User: My target is a bacterial LexA repressor DNA-binding domain-containing protein. How does the starting minibinder sit on it?

Target: MDKYERASQAWAVLAWAARHRQTLTYQHLGQATGMHPAGIGMILDPIQDYCRDRNLPPLTVLVVQKDTGLPSSGFTAAQAVQTASDQAKVFSFDWLSYGNPQVQGLRDRAVPVIEEVPGPVS

Starting design: SKEEKLIAEMIRKLEKLFEEFLKTGDEKKALREMVQVIADFLSKVSDKELKKKGMRTFAQFVLRVAELSQ

Predicted starting complex, target first:
């Protein structure tokens, strides 16, 4: 399963968490998706980019570190306030009606891997 | 200990500010004053783990304010 298929699974988990007004730690998201928590950041990037490009609430803001309750990049007081604002927007958005993006939608958003010579495209 | 008293005092101040927010609905005032509380706490505490605990508590309070202010 590649990172975009994993990102699609993570989106579904995060959308469910949003509906229930929950945040998740990196460990919880890893357990829910069958991934090691160290790999979670990589699968969040396509989701973050997708939301930014479509002016959606930043769904990945629900993934927090256990010890601070904040995303990995947010740890000043100002960043905590911004995080709270973003999380409230995520909680209030109707992710069910919006729908989950297909794997290809997440893949097309990500920066393509530049190949020396395209291999046989399967 | 001194730093344990500092975090307890910080929590009490945040609780008081949250109670005032519930009475007034003034989100901007509440957030501004809560930021002052966490800044003061972080200036007095050197222990890295206690700073993280303080930030976690602060984040919980500001999230509650943001949710109720929608």
């Amino acid at each position: 399963m590649d990172k975009y298929e994993r990102a699609s699974q993570a989106w579904a988990v995060l959308a469910w968490a949003a509906r229930h007004r929950q945040t998740l730690t990196y460990q919880h998201l890893g357990q829910a998706t069958g991934m090691h928590p160290a790999g979670i950041g990589m699968i969040l990037d396509p989701i973050q980019d997708y939301c930014r490009d479509r002016n959606l609430p930043p769904l990945t803001v629900l993934v927090v570190q256990k010890d601070t309750g904040l995303p990995s990049s947010g740890f000043t007081a100002a960043q905590a306030v911004q995080t709270a604002s973003d999380q409230a927007k995520v909680f209030s958005f109707d992710w069910l009606s919006y729908g989950n993006p297909q794997v290809q939608g997440l893949r097309d958003r990500a920066v393509p891997v530049i190949e020396e010579v395209p291999g046989p495209v399967s | 200990s001194k730093e344990e008293k500092l975090i307890a005092e910080m929590i009490r101040k945040l609780e008081k500010l949250f109670e005032e927010f519930l009475k007034t609905g003034d989100e901007k005032k509440a957030l501004r004053e809560m930021v002052q509380v966490i800044a003061d706490f972080l200036s007095k505490v050197s222990d890295k783990e206690l700073k993280k605990k303080g930030m976690r508590t602060f984040a919980q309070f500001v999230l509650r304010v943001a949710e109720l202010s929608q």

Advisor: Mainly through its third helix, which lies across the target's Ala77, Ala80, Val81, Ala84 and Phe91 and reaches a target loop carrying Asp67, Thr68 and Leu70. All structures and binding outcomes here are computed predictions, not measurements.

User: Binder Phe58 rests on target Ala77, Ala80 and Val81. Evaluate F58L against the incumbent, our best design so far.

Advisor: It probably underperforms by a wide margin. No reliable placement emerges, perhaps because leucine covers too little of this nonpolar patch.

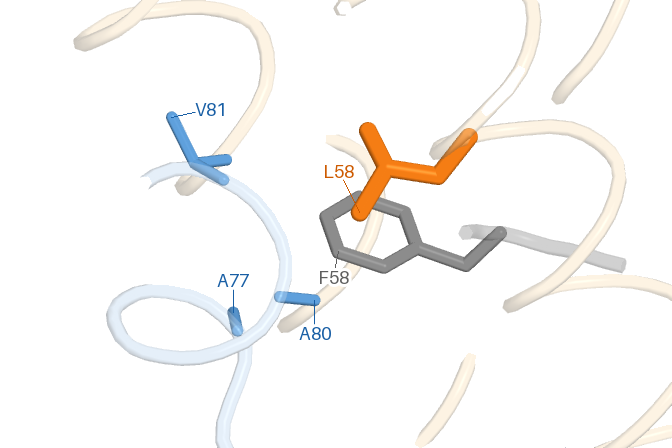
F58L near target Ala77, Ala80 and Val81, with the old side chain gray, the new one orange and target residues blue. Only one of the repeated predictions is pictured each time, with dashes for its possible hydrogen bonds; the text counts only contacts that most of the models share.

User: Binder Val62 touches target Val81 and Ala84. Can V62L out-bind the incumbent?

Advisor: No, it is predicted to fall short, and its position is uncertain. Leucine keeps the hydrophobic character but may be too long here.

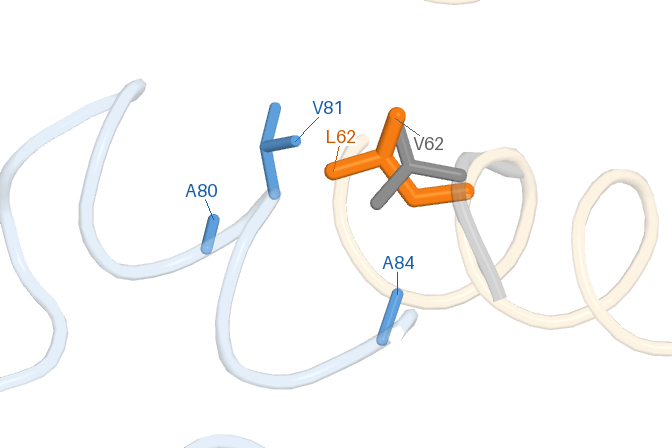
V62L beside target Ala80, Val81 and Ala84.

User: Binder Gln70 lies against target Ala88, hydrogen-bonding to its backbone and to Ser92. Is Q70W better, worse or the same?

Advisor: Worse, by prediction, with no clear binding arrangement. Tryptophan is bulkier and probably cannot reproduce the amide's hydrogen bonds.

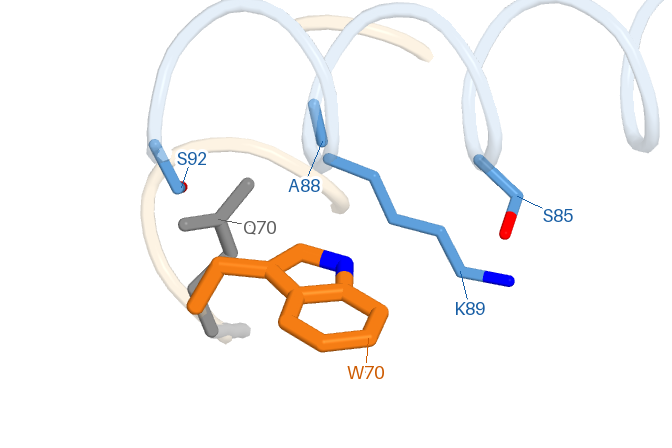
Q70W with target Ser85, Ala88, Lys89 and Ser92.

User: Binder Ala66 meets target Ala84. Evaluate A66I.

Advisor: It probably underperforms the incumbent. The new contacts are unresolved, but a branched side chain could hold the helices apart.

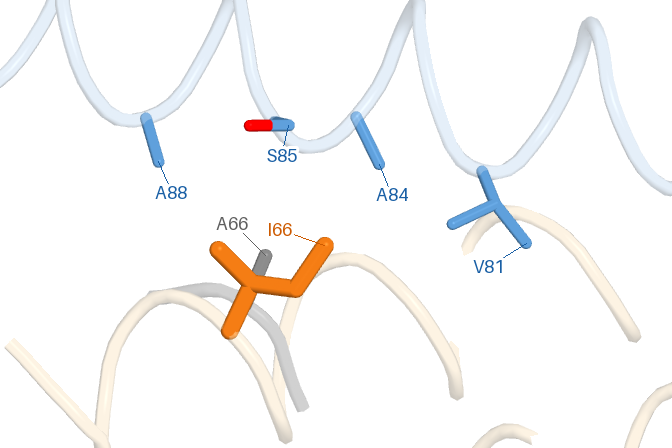
A66I near target Val81, Ala84, Ser85 and Ala88.

User: Val35, on the binder's second helix, touches target Ala77. Can V35Y bind more tightly?

Advisor: No, it is expected to fall far short. It finds no dependable fit, possibly for lack of room for the ring.

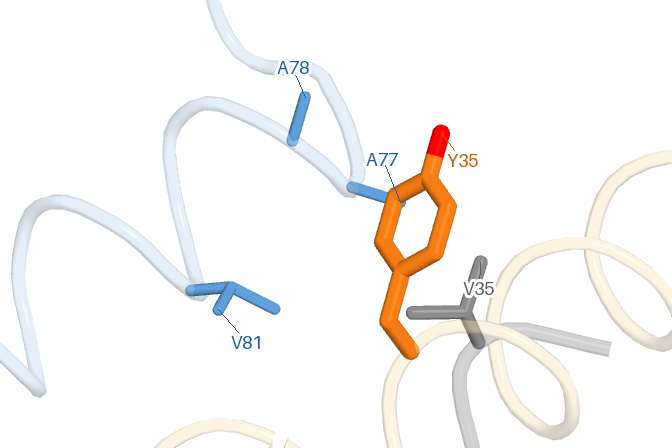
V35Y beside target Ala77, Ala78 and Val81.

User: Binder Arg56 leans on target Asp67 and Thr68 and hydrogen-bonds to the Asp67 backbone. Is R56I better, worse or the same?

Advisor: Far worse in the prediction, with the docking left in doubt. Isoleucine's side chain cannot donate a hydrogen bond, which may release the target loop.

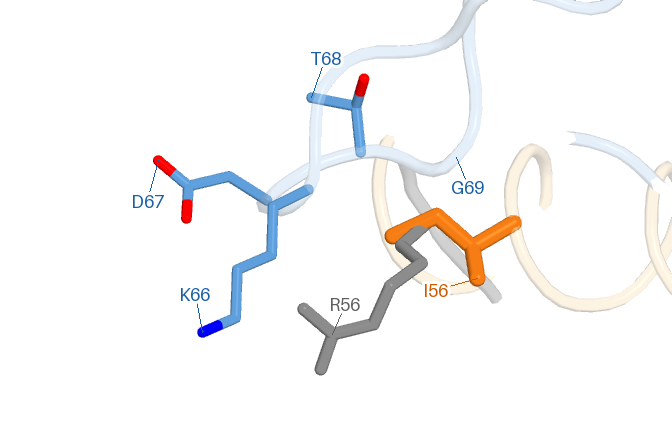
R56I along target Lys66 through Gly69.

User: Back to binder Val35 and its contact with target Ala77. Evaluate V35S.

Advisor: It probably outperforms the incumbent, so the change is carried forward. Ser35 only grazes target Ala77 and Val81. Elsewhere, binder Met55 gains contact with target Phe75, while binder Gln70 loses its hydrogen bonds. Given the tyrosine result, less bulk here may let the binder settle more comfortably.

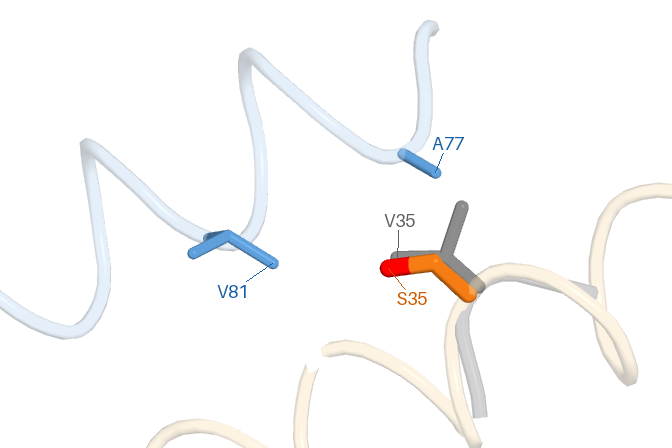
V35S near target Ala77 and Val81.

User: Binder Phe58 now covers target Ala77 and Ala80. Can F58Y out-bind the new incumbent?

Advisor: No, it is predicted to fall far short, without a well-defined complex. Burying a hydroxyl against nonpolar residues is a plausible cost.

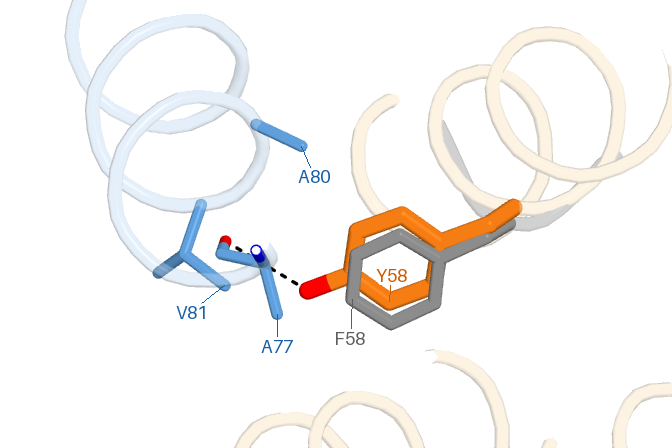
F58Y with target Ala77, Ala80 and Val81.

User: Binder Arg56 touches target Thr68 and bonds to the Asp67 backbone, while Phe58 covers those same alanines. Is R56M+F58R better, worse or the same?

Advisor: Far worse, as modelled, and its placement is unreliable. Losing a hydrogen-bond donor and burying a charge could both hurt; this step cannot separate them.

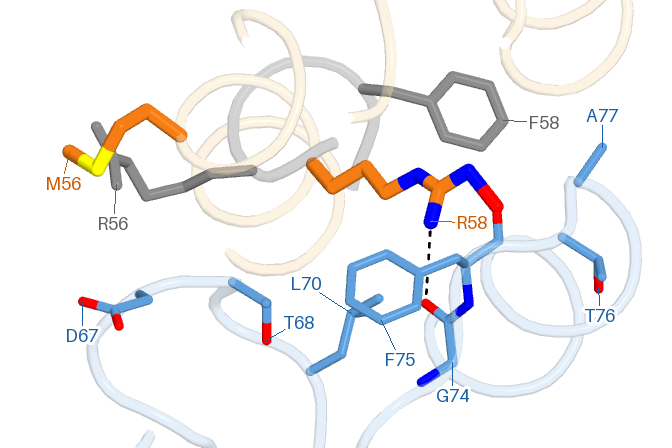
R56M+F58R near target Asp67, Thr68, Leu70, Phe75 and Ala77.

User: Binder Ala66 still faces target Ala84. Evaluate A66L.

Advisor: It probably underperforms badly. No convincing arrangement appears, suggesting that leucine, like isoleucine, crowds a close approach.

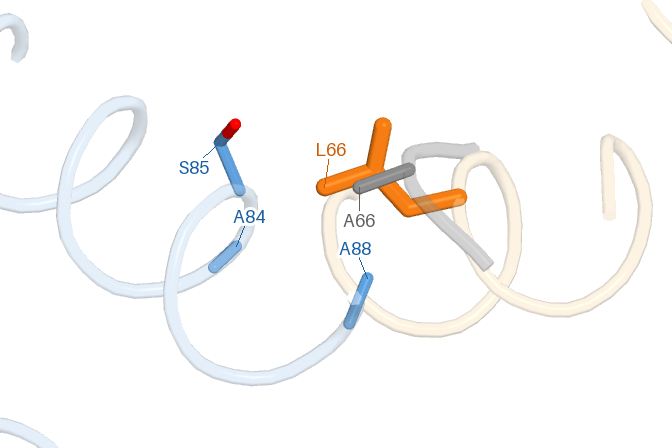
A66L beside target Ala84, Ser85 and Ala88.

User: F58A removes the binder's ring from target Ala77 and Ala80. Can it out-bind the incumbent?

Advisor: No, its predicted binding is far poorer and its contacts are uncertain. A methyl group likely leaves the ring's space unfilled.

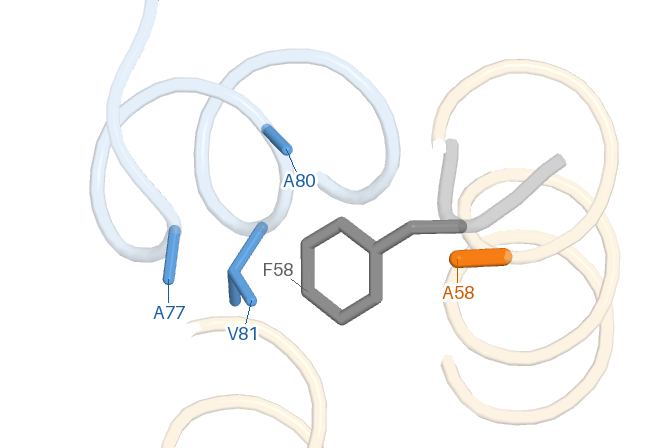
F58A near target Ala77, Ala80 and Val81.

User: Binder Leu63 nestles against target Ala84 and Phe91. Is L63E better, worse or the same?

Advisor: Far worse, by prediction, with no trustworthy docking. Glutamate would probably have to shed water against a surface offering its charge little compensation.

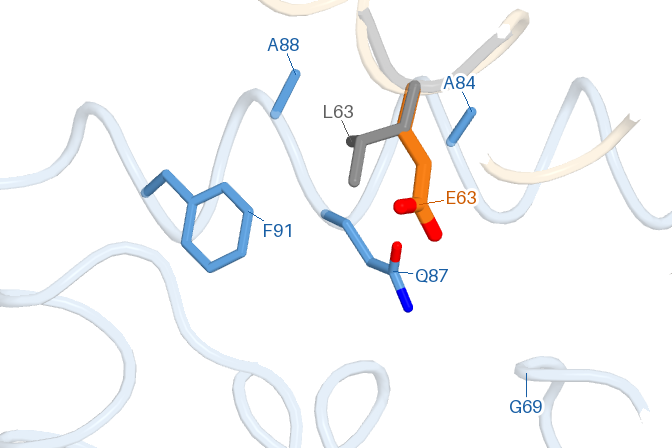
L63E laid onto the incumbent's pose, near target Ala84, Gln87, Ala88 and Phe91.

User: Evaluate A66V, a smaller addition where binder Ala66 meets target Ala84.

Advisor: It probably underperforms by a large margin. Val66 still touches Ala84, so the contacts alone don't explain this. With isoleucine and leucine also losing, limited room is a reasonable inference.

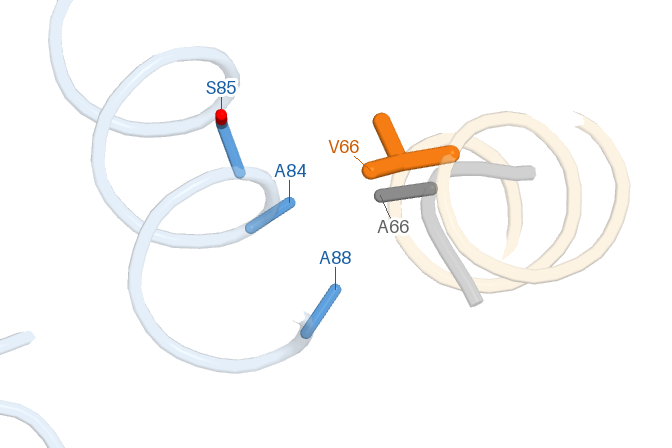
A66V with target Ala84, Ser85 and Ala88.

User: Ala39, on the binder's second helix, has no consistent contact with the target. Can A39E out-bind the incumbent?

Advisor: Yes, it is predicted to by a wide margin, and it joins V35S in the incumbent. Glu39 reaches target Ala77. Its longer side chain may extend the interface's edge, though no salt bridge appears and this contact hardly explains so large a gain.

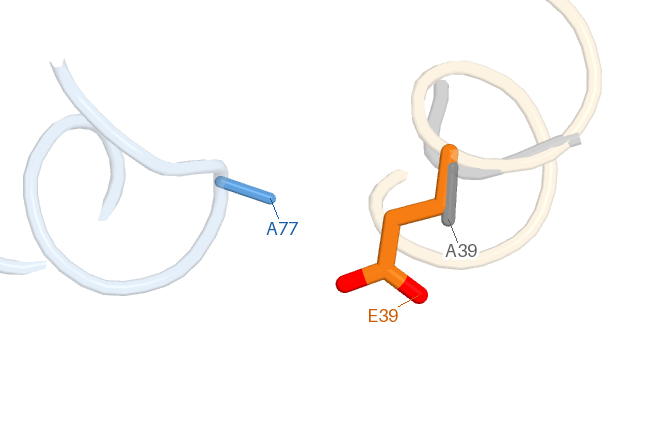
A39E beside target Ala77.

User: Binder Arg56 still meets target Thr68 and the Asp67 backbone, and binder Ala59 touches target Leu70. Is R56M+A59V better, worse or the same?

Advisor: Far worse, as computed. Met56 makes no lasting contact, and Val59 meets target Ala80 instead of Leu70. Binder Leu63 and Glu67 gain target Ala88, and Gln70 regains its bond to target Ser92. However, binder Lys52 loses its salt bridge to target Asp67, while binder Leu31 and Ala66 leave target Val81 and Ala84, respectively. The binder seems to shift away from the loop, and either change could be responsible.

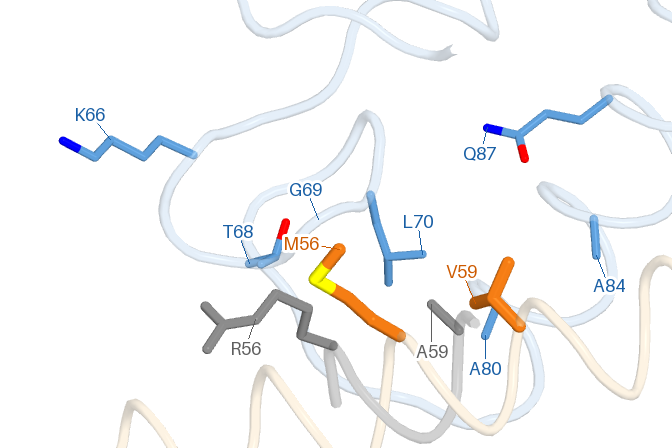
R56M+A59V near target Lys66, Thr68, Leu70, Ala80 and Ala84.

User: In this incumbent, Phe58 contacts target Ala77, Ala80 and Val81. Evaluate F58W.

Advisor: It probably underperforms severely, with no settled binding position. The larger ring system may not fit, so aromatic character alone seems insufficient.

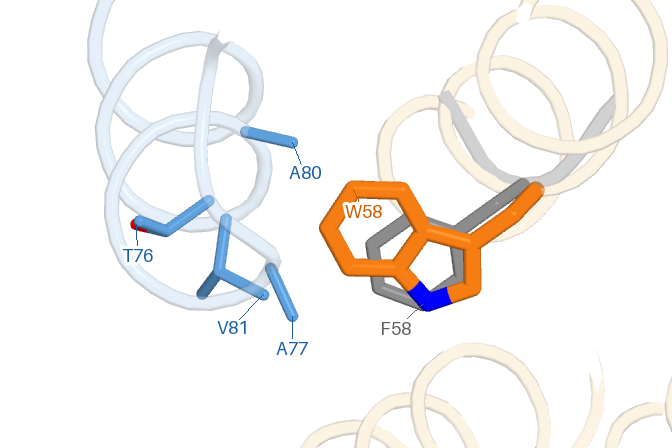
F58W laid onto the incumbent's pose, with target Thr76, Ala77, Ala80 and Val81.

User: Binder Met55 now just brushes target Thr68, Leu70, Phe75, Thr76 and Ala80. Binder Glu67 touches target Phe91 and forms a salt bridge with Arg21. Can M55K+E67I out-bind the incumbent?

Advisor: Yes, by prediction it can, and both changes are kept. Lys55 lies against target Thr68 and Phe75, while Ile67 retains Phe91 without the salt bridge. Binder Ile38, Leu42 and Phe58 also close around target Phe75. Binder Lys52 and Arg56 lose Thr68, and Arg56 gives up its bond to the Asp67 backbone. Added hydrophobic packing may outweigh these losses, but neither change can be credited alone.

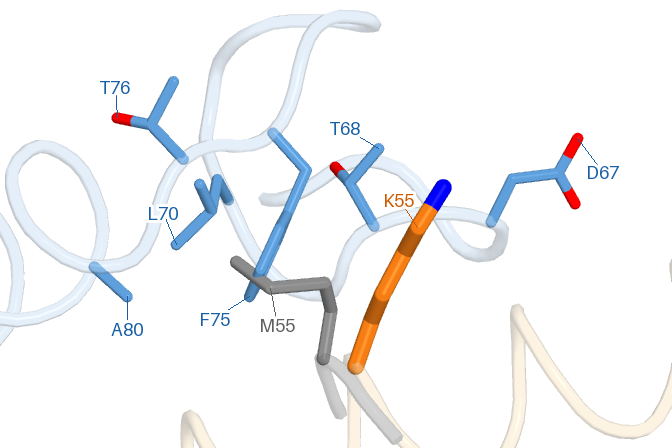
M55K near target Asp67, Thr68, Leu70, Phe75, Thr76 and Ala80.

User: Which design ranks highest overall?

Advisor: The one carrying V35S+A39E+M55K+E67I. It is predicted to bind far better than the start, with a confidently modelled interface.

Final design: SKEEKLIAEMIRKLEKLFEEFLKTGDEKKALREMSQVIEDFLSKVSDKELKKKGKRTFAQFVLRVAILSQ

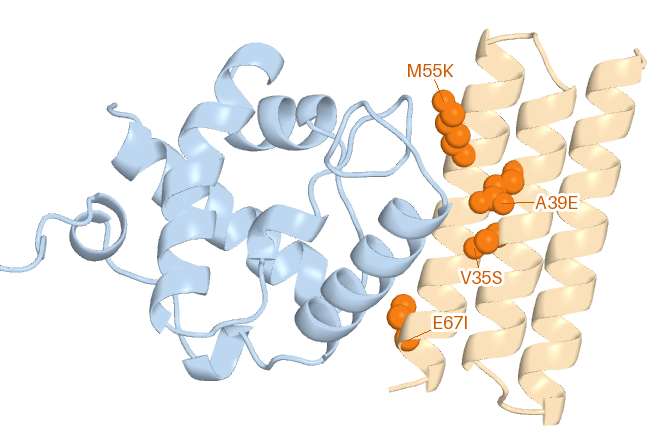
The final complex, with the target pale blue, the binder pale orange and side chains that differ from the start as orange spheres.

User: What does this target want from a binder?

Advisor: The predictions favor a closely fitted hydrophobic face. Binder Phe58 covers target Phe75, Ala77 and Ala80; Val62 meets Ala80, Val81 and Ala84; Leu63 spans Ala84 and Phe91; and little Ala66 sits against Ala84. From the binder's second helix, Leu31 adds contact with target Val81, and Ile38 and Leu42 with Phe75.

Around that core, they favor polar side chains with reach. In the final model, binder Lys52 pairs with target Asp67, Arg56 hydrogen-bonds to the target's Lys66 backbone, and Gln70 bonds to target Ser92 and the Ala88 backbone. They also prefer a small serine at binder position 35, glutamate at 39 (although its Ala77 contact does not persist), and Lys55 with Ile67 as a pair.

They disfavor every replacement tried for Phe58, whether smaller, larger or more polar, along with extra bulk at 35, 62, 66 or 70, a negative charge at 63, and a nonpolar residue such as isoleucine at 56.